Mutations in a minibinder against an Alkalibacillus HPr domain-containing protein

The target was an HPr domain-containing protein from Alkalibacillus.

Target sequence: MKEIYTETIQLENQLTMYEILSLHEYSQTVDGDFYFITEHGVVAPRNLPKLVSTFLTLDETSELKVVIEGYDVNQIFTDIKECIKEEEAEKVALV

Starting binder sequence: GGEMSKEEIVDEIEKIADDAYDEAEKEADKNPDNEKVKEILELMKEFKDEIKEIKENLDQYSKEQLENFKKNFKELIDWLIKEAKQ

Backbone model:
Amino acid sequence: MKEIYTETIQLENQLTMYEILSLHEYSQTVDGDFYFITEHGVVAPRNLPKLVSTFLTLDETSELKVVIEGYDVNQIFTDIKECIKEEEAEKVALV
Amino acid sequence: GGEMSKEEIVDEIEKIADDAYDEAEKEADKNPDNEKVKEILELMKEFKDEIKEIKENLDQYSKEQLENFKKNFKELIDWLIKEAKQ
């Protein structure tokens, strides 16, 4: 049975085009689905034009809500965070 | 004037998309079976729709956000056109 998982990612910097493209590319191969709820609305990462226009117009410190549906939602969330490297670097610095 | 308005910034973003669409159209005319160029034409139409939506909601964006979009969007578009010609 597929599960639904919701989590928040605090952005420390605006995403780069590389990170946005990595999210898009990951969404095409993942065994599951995910989307973001942002200040500019809901965006599915398979929709590259909306993903780009949304993320390039977010404030640097925006909070992202990610909704994940799949069989291994914790792994999908980990993979999404790997696409967005800035958050993980800050956590390491605090340790 | 010296400083661009939000509308003027978005007009420049729209021009980037229009110019890219025109270039992709020329490539499609040369190579009507090129699926990469067809995908780029559809992508450009969708980007134009997103830019129009931003233009209709300018008060939701700062000049800094629009300038950042313009810069990064141009880089993406230049890369896509380059890929289509290979």
């Amino acid at each position: 049975m597929k599960e639904i998982y919701t989590e928040t990612i605090q952005l420390e910097n605006q995403l780069t085009m590389y990170e946005i493209l990595s999210l898009h590319e990951y969404s095409q191969t993942v065994d599951g689905d995910f989307y973001f709820i942002t200040e500019h609305g809901v965006v599915a990462p398979r929709n590259l034009p909306k993903l780009v226009s949304t993320f390039l117009t977010l404030d640097e410190t925006s909070e992202l809500k990610v909704v994940i549906e799949g069989y291994d939602v914790n792994q999908i969330f980990t993979d999404i965070k790997e696409c967005i490297k800035e958050e993980e670097a800050e956590k390491v610095a605090l340790v | 004037g010296g400083e661009m308005s939000k509308e003027e910034i978005v007009d420049e973003i729209e021009k980037i998309a229009d110019d890219a669409y025109d270039e992709a159209e020329k490539e499609a005319d040369k190579n009507p079976d090129n699926e990469k160029v067809k995908e780029i034409l559809e992508l450009m139409k969708e980007f134009k729709d997103e830019i129009k939506e931003i233009k209709e909601n300018l008060d939701q964006y700062s000049k800094e956000q629009l300038e950042n979009f313009k810069k990064n969007f141009k880089e993406l578009i230049d890369w896509l056109i380059k890929e289509a010609k290979q």

All structures and effects on binding described here came from computational prediction, not from measurement.

The first mutant, A20G with L80M, ranked higher than the starting binder and became the reference, the design on which further mutations were made. Neither position 20 in helix 1 nor position 80 in helix 3 touched the target consistently, before or after, so the contacts did not explain the gain.

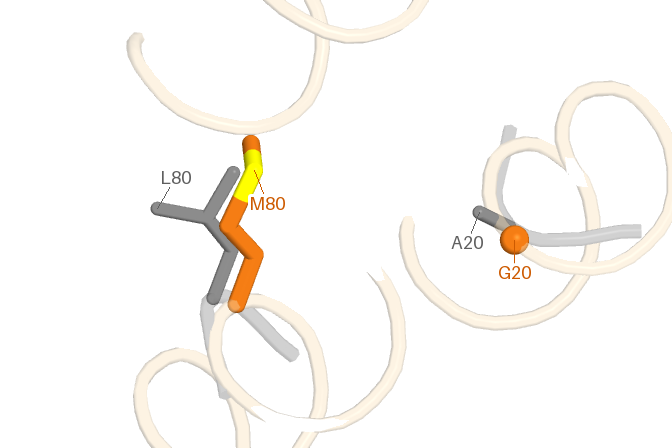
A20G and L80M, with old side chains gray and new ones orange; target residues, blue in close-ups, are too distant to appear. Throughout, dashed lines are the polar contacts of just the one model drawn; the discussion ignores those that don't recur across predictions.

E64F with Q65R gave a large predicted loss. In helix 3, Gln65 had hydrogen-bonded to the target's Asp59 and Thr57 backbone. Arg65 instead bonded to the target's Leu58 backbone and formed a salt bridge with its Glu60, while Phe64 removed a negative charge near that glutamate. Better charge matching apparently did not compensate for what was given up.

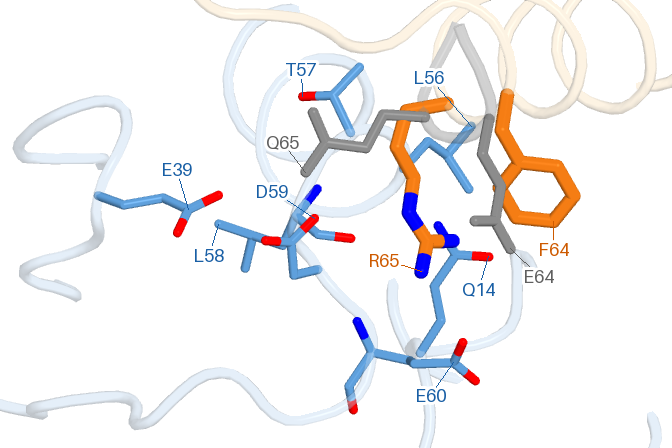
E64F and Q65R with target Gln14, Glu39 and Leu56 through Glu60.

Predicted affinity was much lower for E50Y with E64D. The binder's Glu50, in helix 2, had rested against target Pro49 and formed a salt bridge with target Lys50, which tyrosine cannot supply. The mutant could not be placed reliably on the target, leaving its contacts unknown.

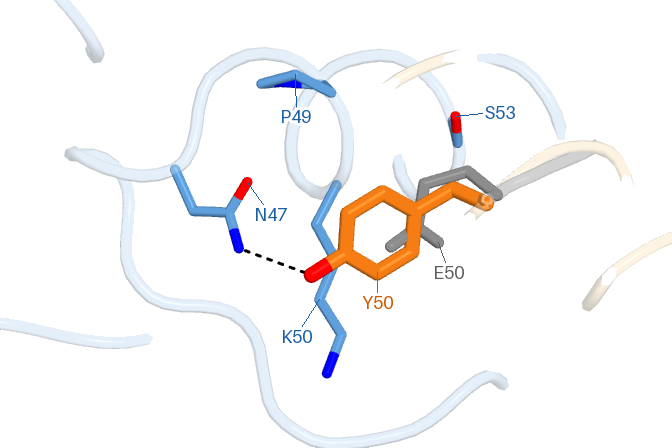
E50Y with target Asn47, Pro49, Lys50 and Ser53.

L43K with E50D ranked far lower, also without a dependable binding position. Both original side chains had touched target Pro49. Aspartate kept the charge but may have been too short to pair well with target Lys50, while lysine put a charge at a nonpolar contact. Either could have been responsible.

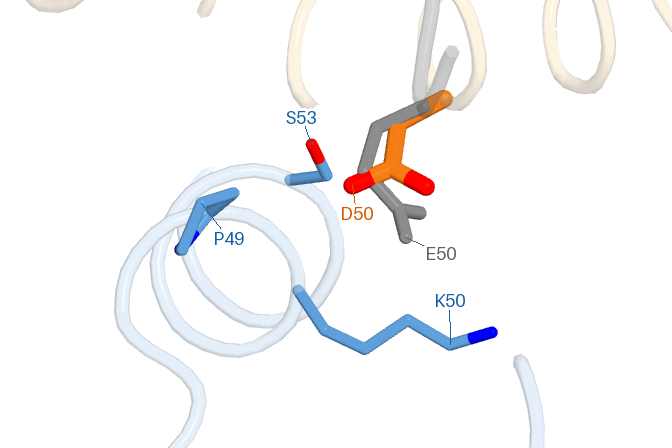
E50D with target Pro49, Lys50 and Ser53.

A large predicted loss followed E50K with Q65S, and the modelled complex was uncertain. The binder's new lysine would be expected to repel target Lys50, and serine probably lacked the reach for glutamine's hydrogen bonds to target Thr57 and Asp59.

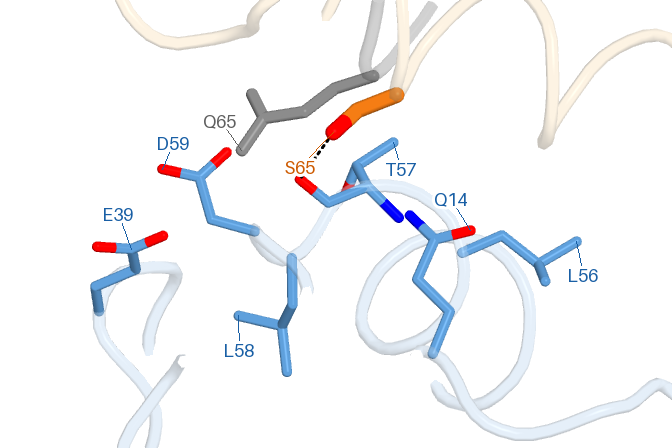
Q65S with target Gln14, Glu39 and Leu56 through Asp59.

E64D with F69K ranked far below the reference. The binder's Phe69 had laid its ring against Ser53, Leu56 and Thr57 on a target helix, a site where lysine would probably be costly to bury. Asp64 retained the negative charge that had sat near target Glu60. No reliable arrangement emerged.

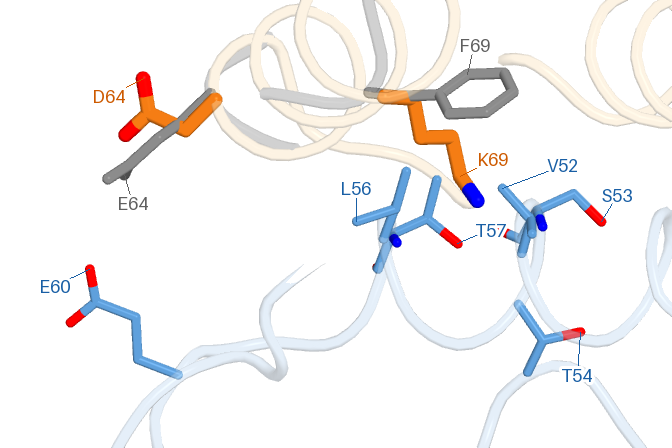
F69K and E64D, overlaid on the earlier pose, with target Val52, Ser53, Thr54, Leu56, Thr57 and Glu60.

W79I with E83Q raised predicted affinity, and both mutations joined the reference. Neither helix 3 position made lasting contact with the target, but in helix 2, Phe47 now reached target Leu48 and Glu50 reached target Ser53. The benefit may have come indirectly, through how the helices settled.

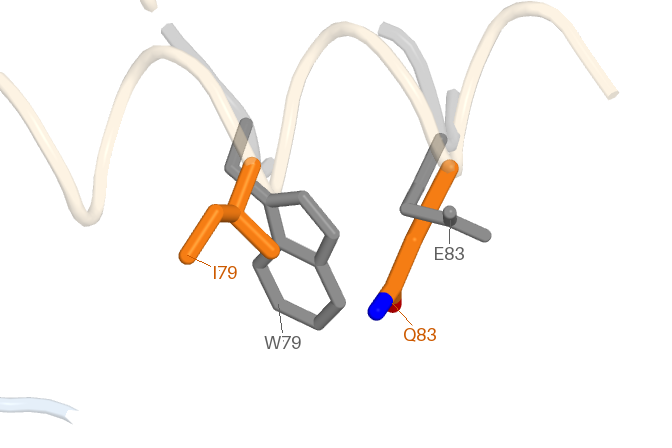
W79I and E83Q, with no target residue near enough to draw.

N68G with F69L left predicted affinity about unchanged and was not kept. Glycine gave up Asn68's hydrogen bonds to the target's Gln14 and Leu56 backbone, while Leu69 still met target Ser53 and Leu56 but not Thr57. The binder shifted, losing some other contacts but bringing its Phe73 against target Pro49 and Val52, which may have compensated.

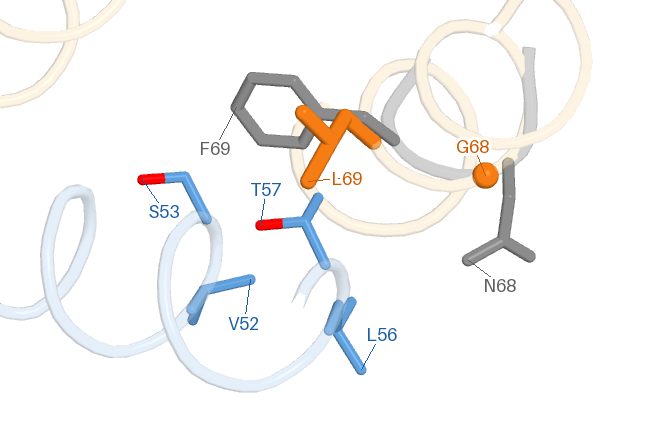
N68G and F69L, with the old binder overlaid on the new pose, beside target Val52, Ser53, Leu56 and Thr57.

F47K alone caused a large predicted loss. The binder's Phe47 had covered target Leu48, Pro49 and Val52, and the mutant had no trustworthy placement. This nonpolar patch offers nothing to balance a charge, which probably made lysine a poor replacement.

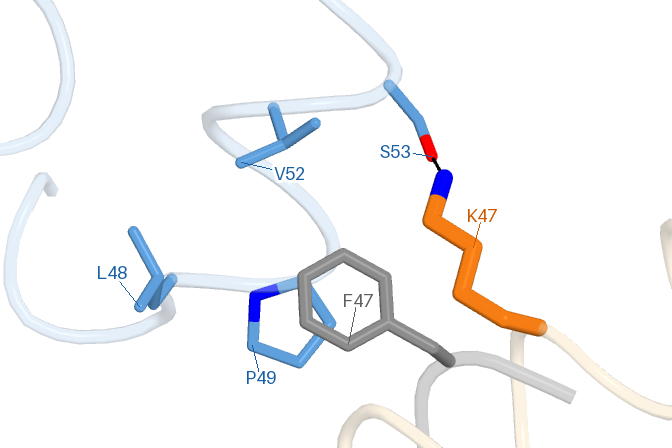
F47K with target Leu48, Pro49, Val52 and Ser53.

The mutant carrying Y61F and F73L ranked much lower. In the binder's loop, Phe61 preserved tyrosine's contacts with target His40 and Thr57, and Leu73 lost only a glancing touch on target Leu56. Elsewhere, binder Gln65 lost a hydrogen bond to target Glu39, and binder Phe69 left target Thr57. Either mutation may have disturbed the seating of helix 3.

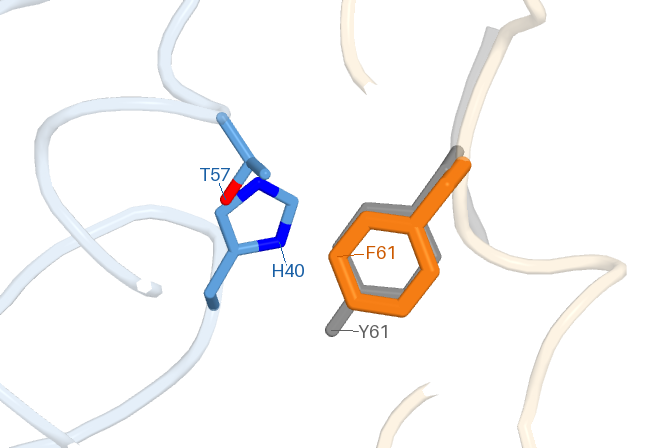
Y61F with target His40 and Thr57.

With E50L, predicted affinity fell sharply. Leucine still lay against target Pro49 and Lys50, but lost the salt bridge to that lysine and the hydrogen bond to target Ser53. The binder's Glu53 also lost its bridge to the same lysine. Nonpolar contact alone seemed insufficient here.

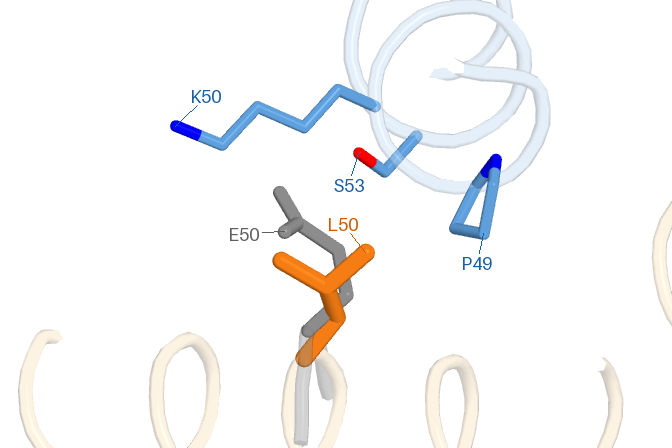
E50L with target Pro49, Lys50 and Ser53.

E46R with N72R ranked about level with the reference, which was retained. Arg46 leaned more fully on target Pro49 than glutamate had, and Arg72 touched target Leu56 as asparagine had. Neither new charge found a salt-bridge partner on the target.

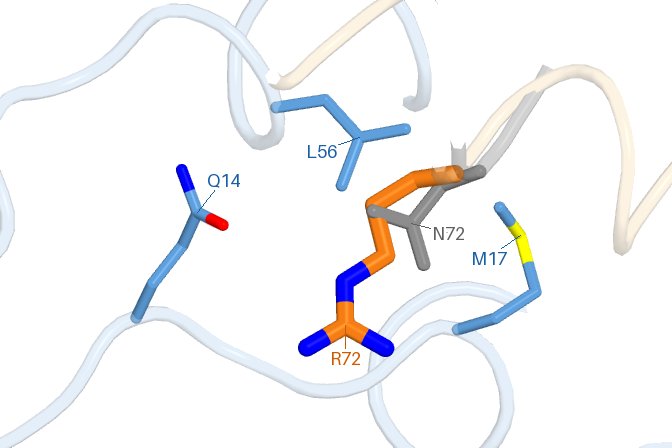
N72R with target Gln14, Met17 and Leu56.

N68S lowered predicted affinity. Serine kept a hydrogen bond to target Gln14 but lost the packing against it and the bond to the target's Leu56 backbone. Those contacts probably helped in this binding position; the earlier glycine mutant had managed without them, but with a second mutation and a shifted binder.

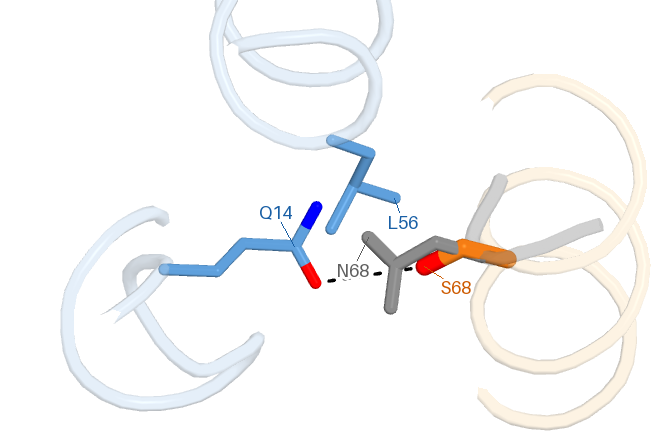
N68S with target Gln14 and Leu56.

L76D produced a large predicted loss. Leu76, in helix 3, had touched target Met17 and Val52, whereas aspartate reached only Met17. Binder Phe47 also lost target Leu48, and binder Asn68 lost its bond to the target backbone. A carboxylate on this hydrophobic surface probably unsettled the wider interface.

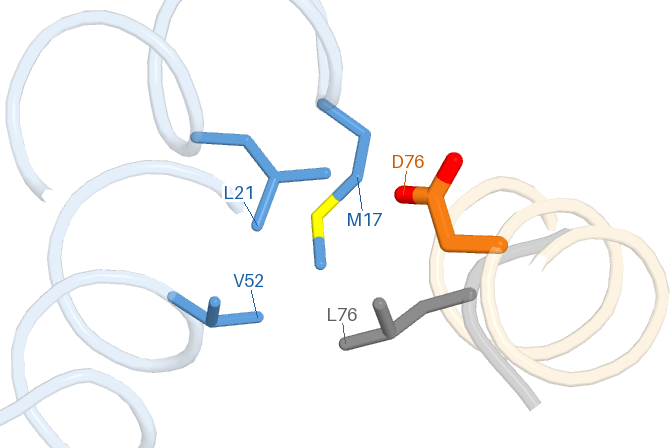
L76D with target Met17, Leu21 and Val52.

I54M with Q60D made no appreciable difference to the ranking and was set aside. Met54 grazed target Thr57 in addition to Ser53, and Asp60, like glutamine, only brushed target His40. Binder Phe69 gained contact with target Val52, while binder Gln65 lost its bond to target Glu39.

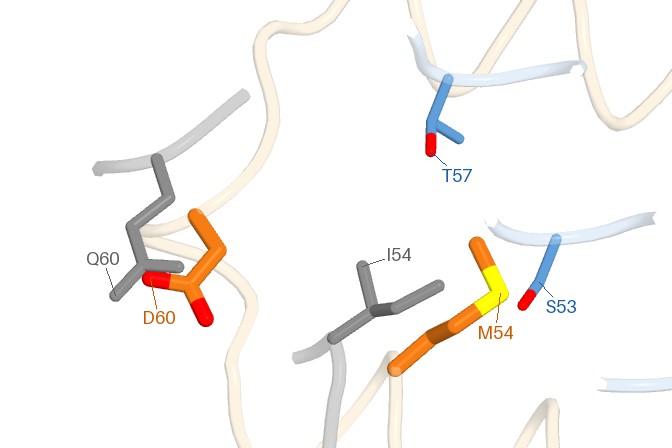
I54M and Q60D with target Ser53 and Thr57.

For N72F with E75I, predicted affinity was far lower. Phe72 kept the contact with target Leu56, and Ile75 lost glutamate's faint touch on target Met17. These small differences did not account for so large a drop.

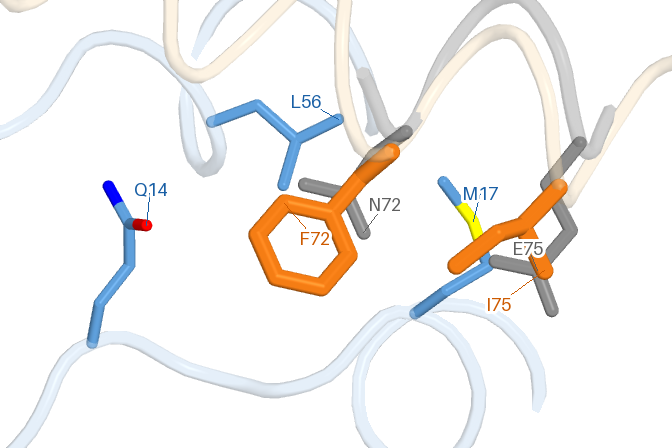
N72F and E75I with target Gln14, Met17 and Leu56.

N72M ranked lower. Methionine lay against target Thr16 and Met17 instead of Leu56. The binder's Tyr61, Gln65 and Phe69 lost contacts with target His40, Glu39 and Ser53, respectively, although Phe69 gained target Val52. Accommodating methionine may have cost more elsewhere than it added locally.

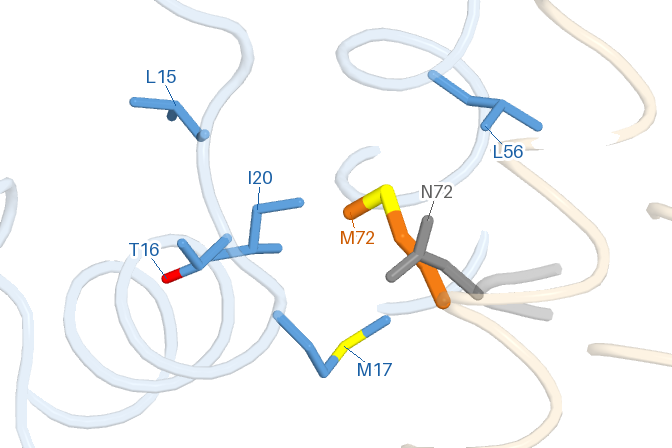
N72M with target Leu15, Thr16, Met17, Ile20 and Leu56.

N72G brought a predicted gain and was kept. Where asparagine had pressed against target Leu56, glycine only skimmed it and target Met17. Removing the side chain may have let neighbouring binder residues settle better, though size alone was not a full explanation, since arginine had been tolerated alongside E46R.

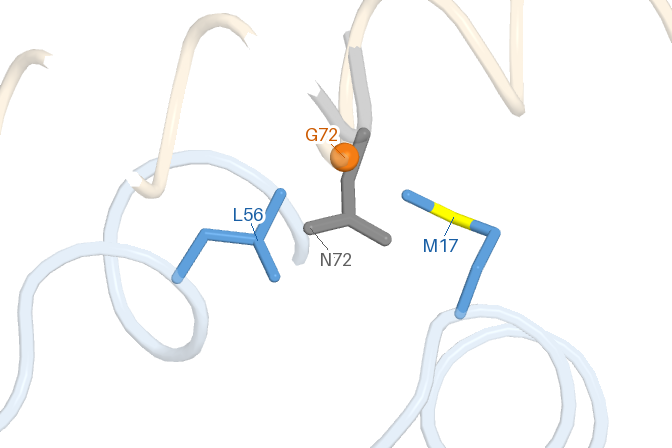
N72G with target Met17 and Leu56.

The best design carried A20G, N72G, W79I, L80M and E83Q. It ranked far higher than the starting binder, and its interface was predicted with confidence.

Final binder sequence: GGEMSKEEIVDEIEKIADDGYDEAEKEADKNPDNEKVKEILELMKEFKDEIKEIKENLDQYSKEQLENFKKGFKELIDIMIKQAKQ

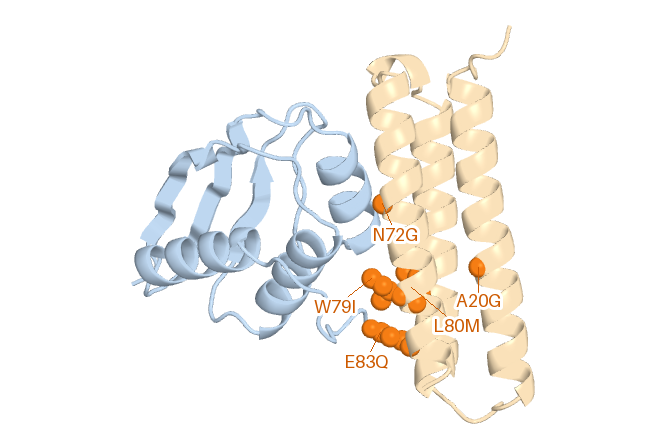
The final complex, with the target pale blue, the binder pale orange and side chains that differ from the start as orange spheres.

Overall, the predictions favored hydrophobic binder side chains over the target's nonpolar surface: Phe47 on Leu48, Pro49 and Val52, and Leu76 on Met17, Leu21 and Val52. A charged replacement at either position was very costly. Binder Leu43 on target Leu48 and Pro49, Phe69 on target Ser53, Leu56 and Thr57, and Tyr61 on target His40 and Thr57 extended this packing, although they were changed only in double mutants.

Among polar residues, the predictions favored glutamate at binder position 50, hydrogen-bonding to target Ser53 and sharing target Lys50 with binder Glu53. Every mutant that replaced Glu50 ranked far lower. They also favored the binder's amides, Gln65 for target Glu39, Asp59 and the Thr57 backbone, and Asn68 for target Gln14 and the Leu56 backbone, though Gln65 was never changed alone. Glycine did best of the residues tried at binder position 72, and both other gains came from positions outside the interface. The changes to avoid were adding charge at hydrophobic contacts, removing the glutamate opposite target Lys50, and placing methionine, or possibly phenylalanine, at binder position 72.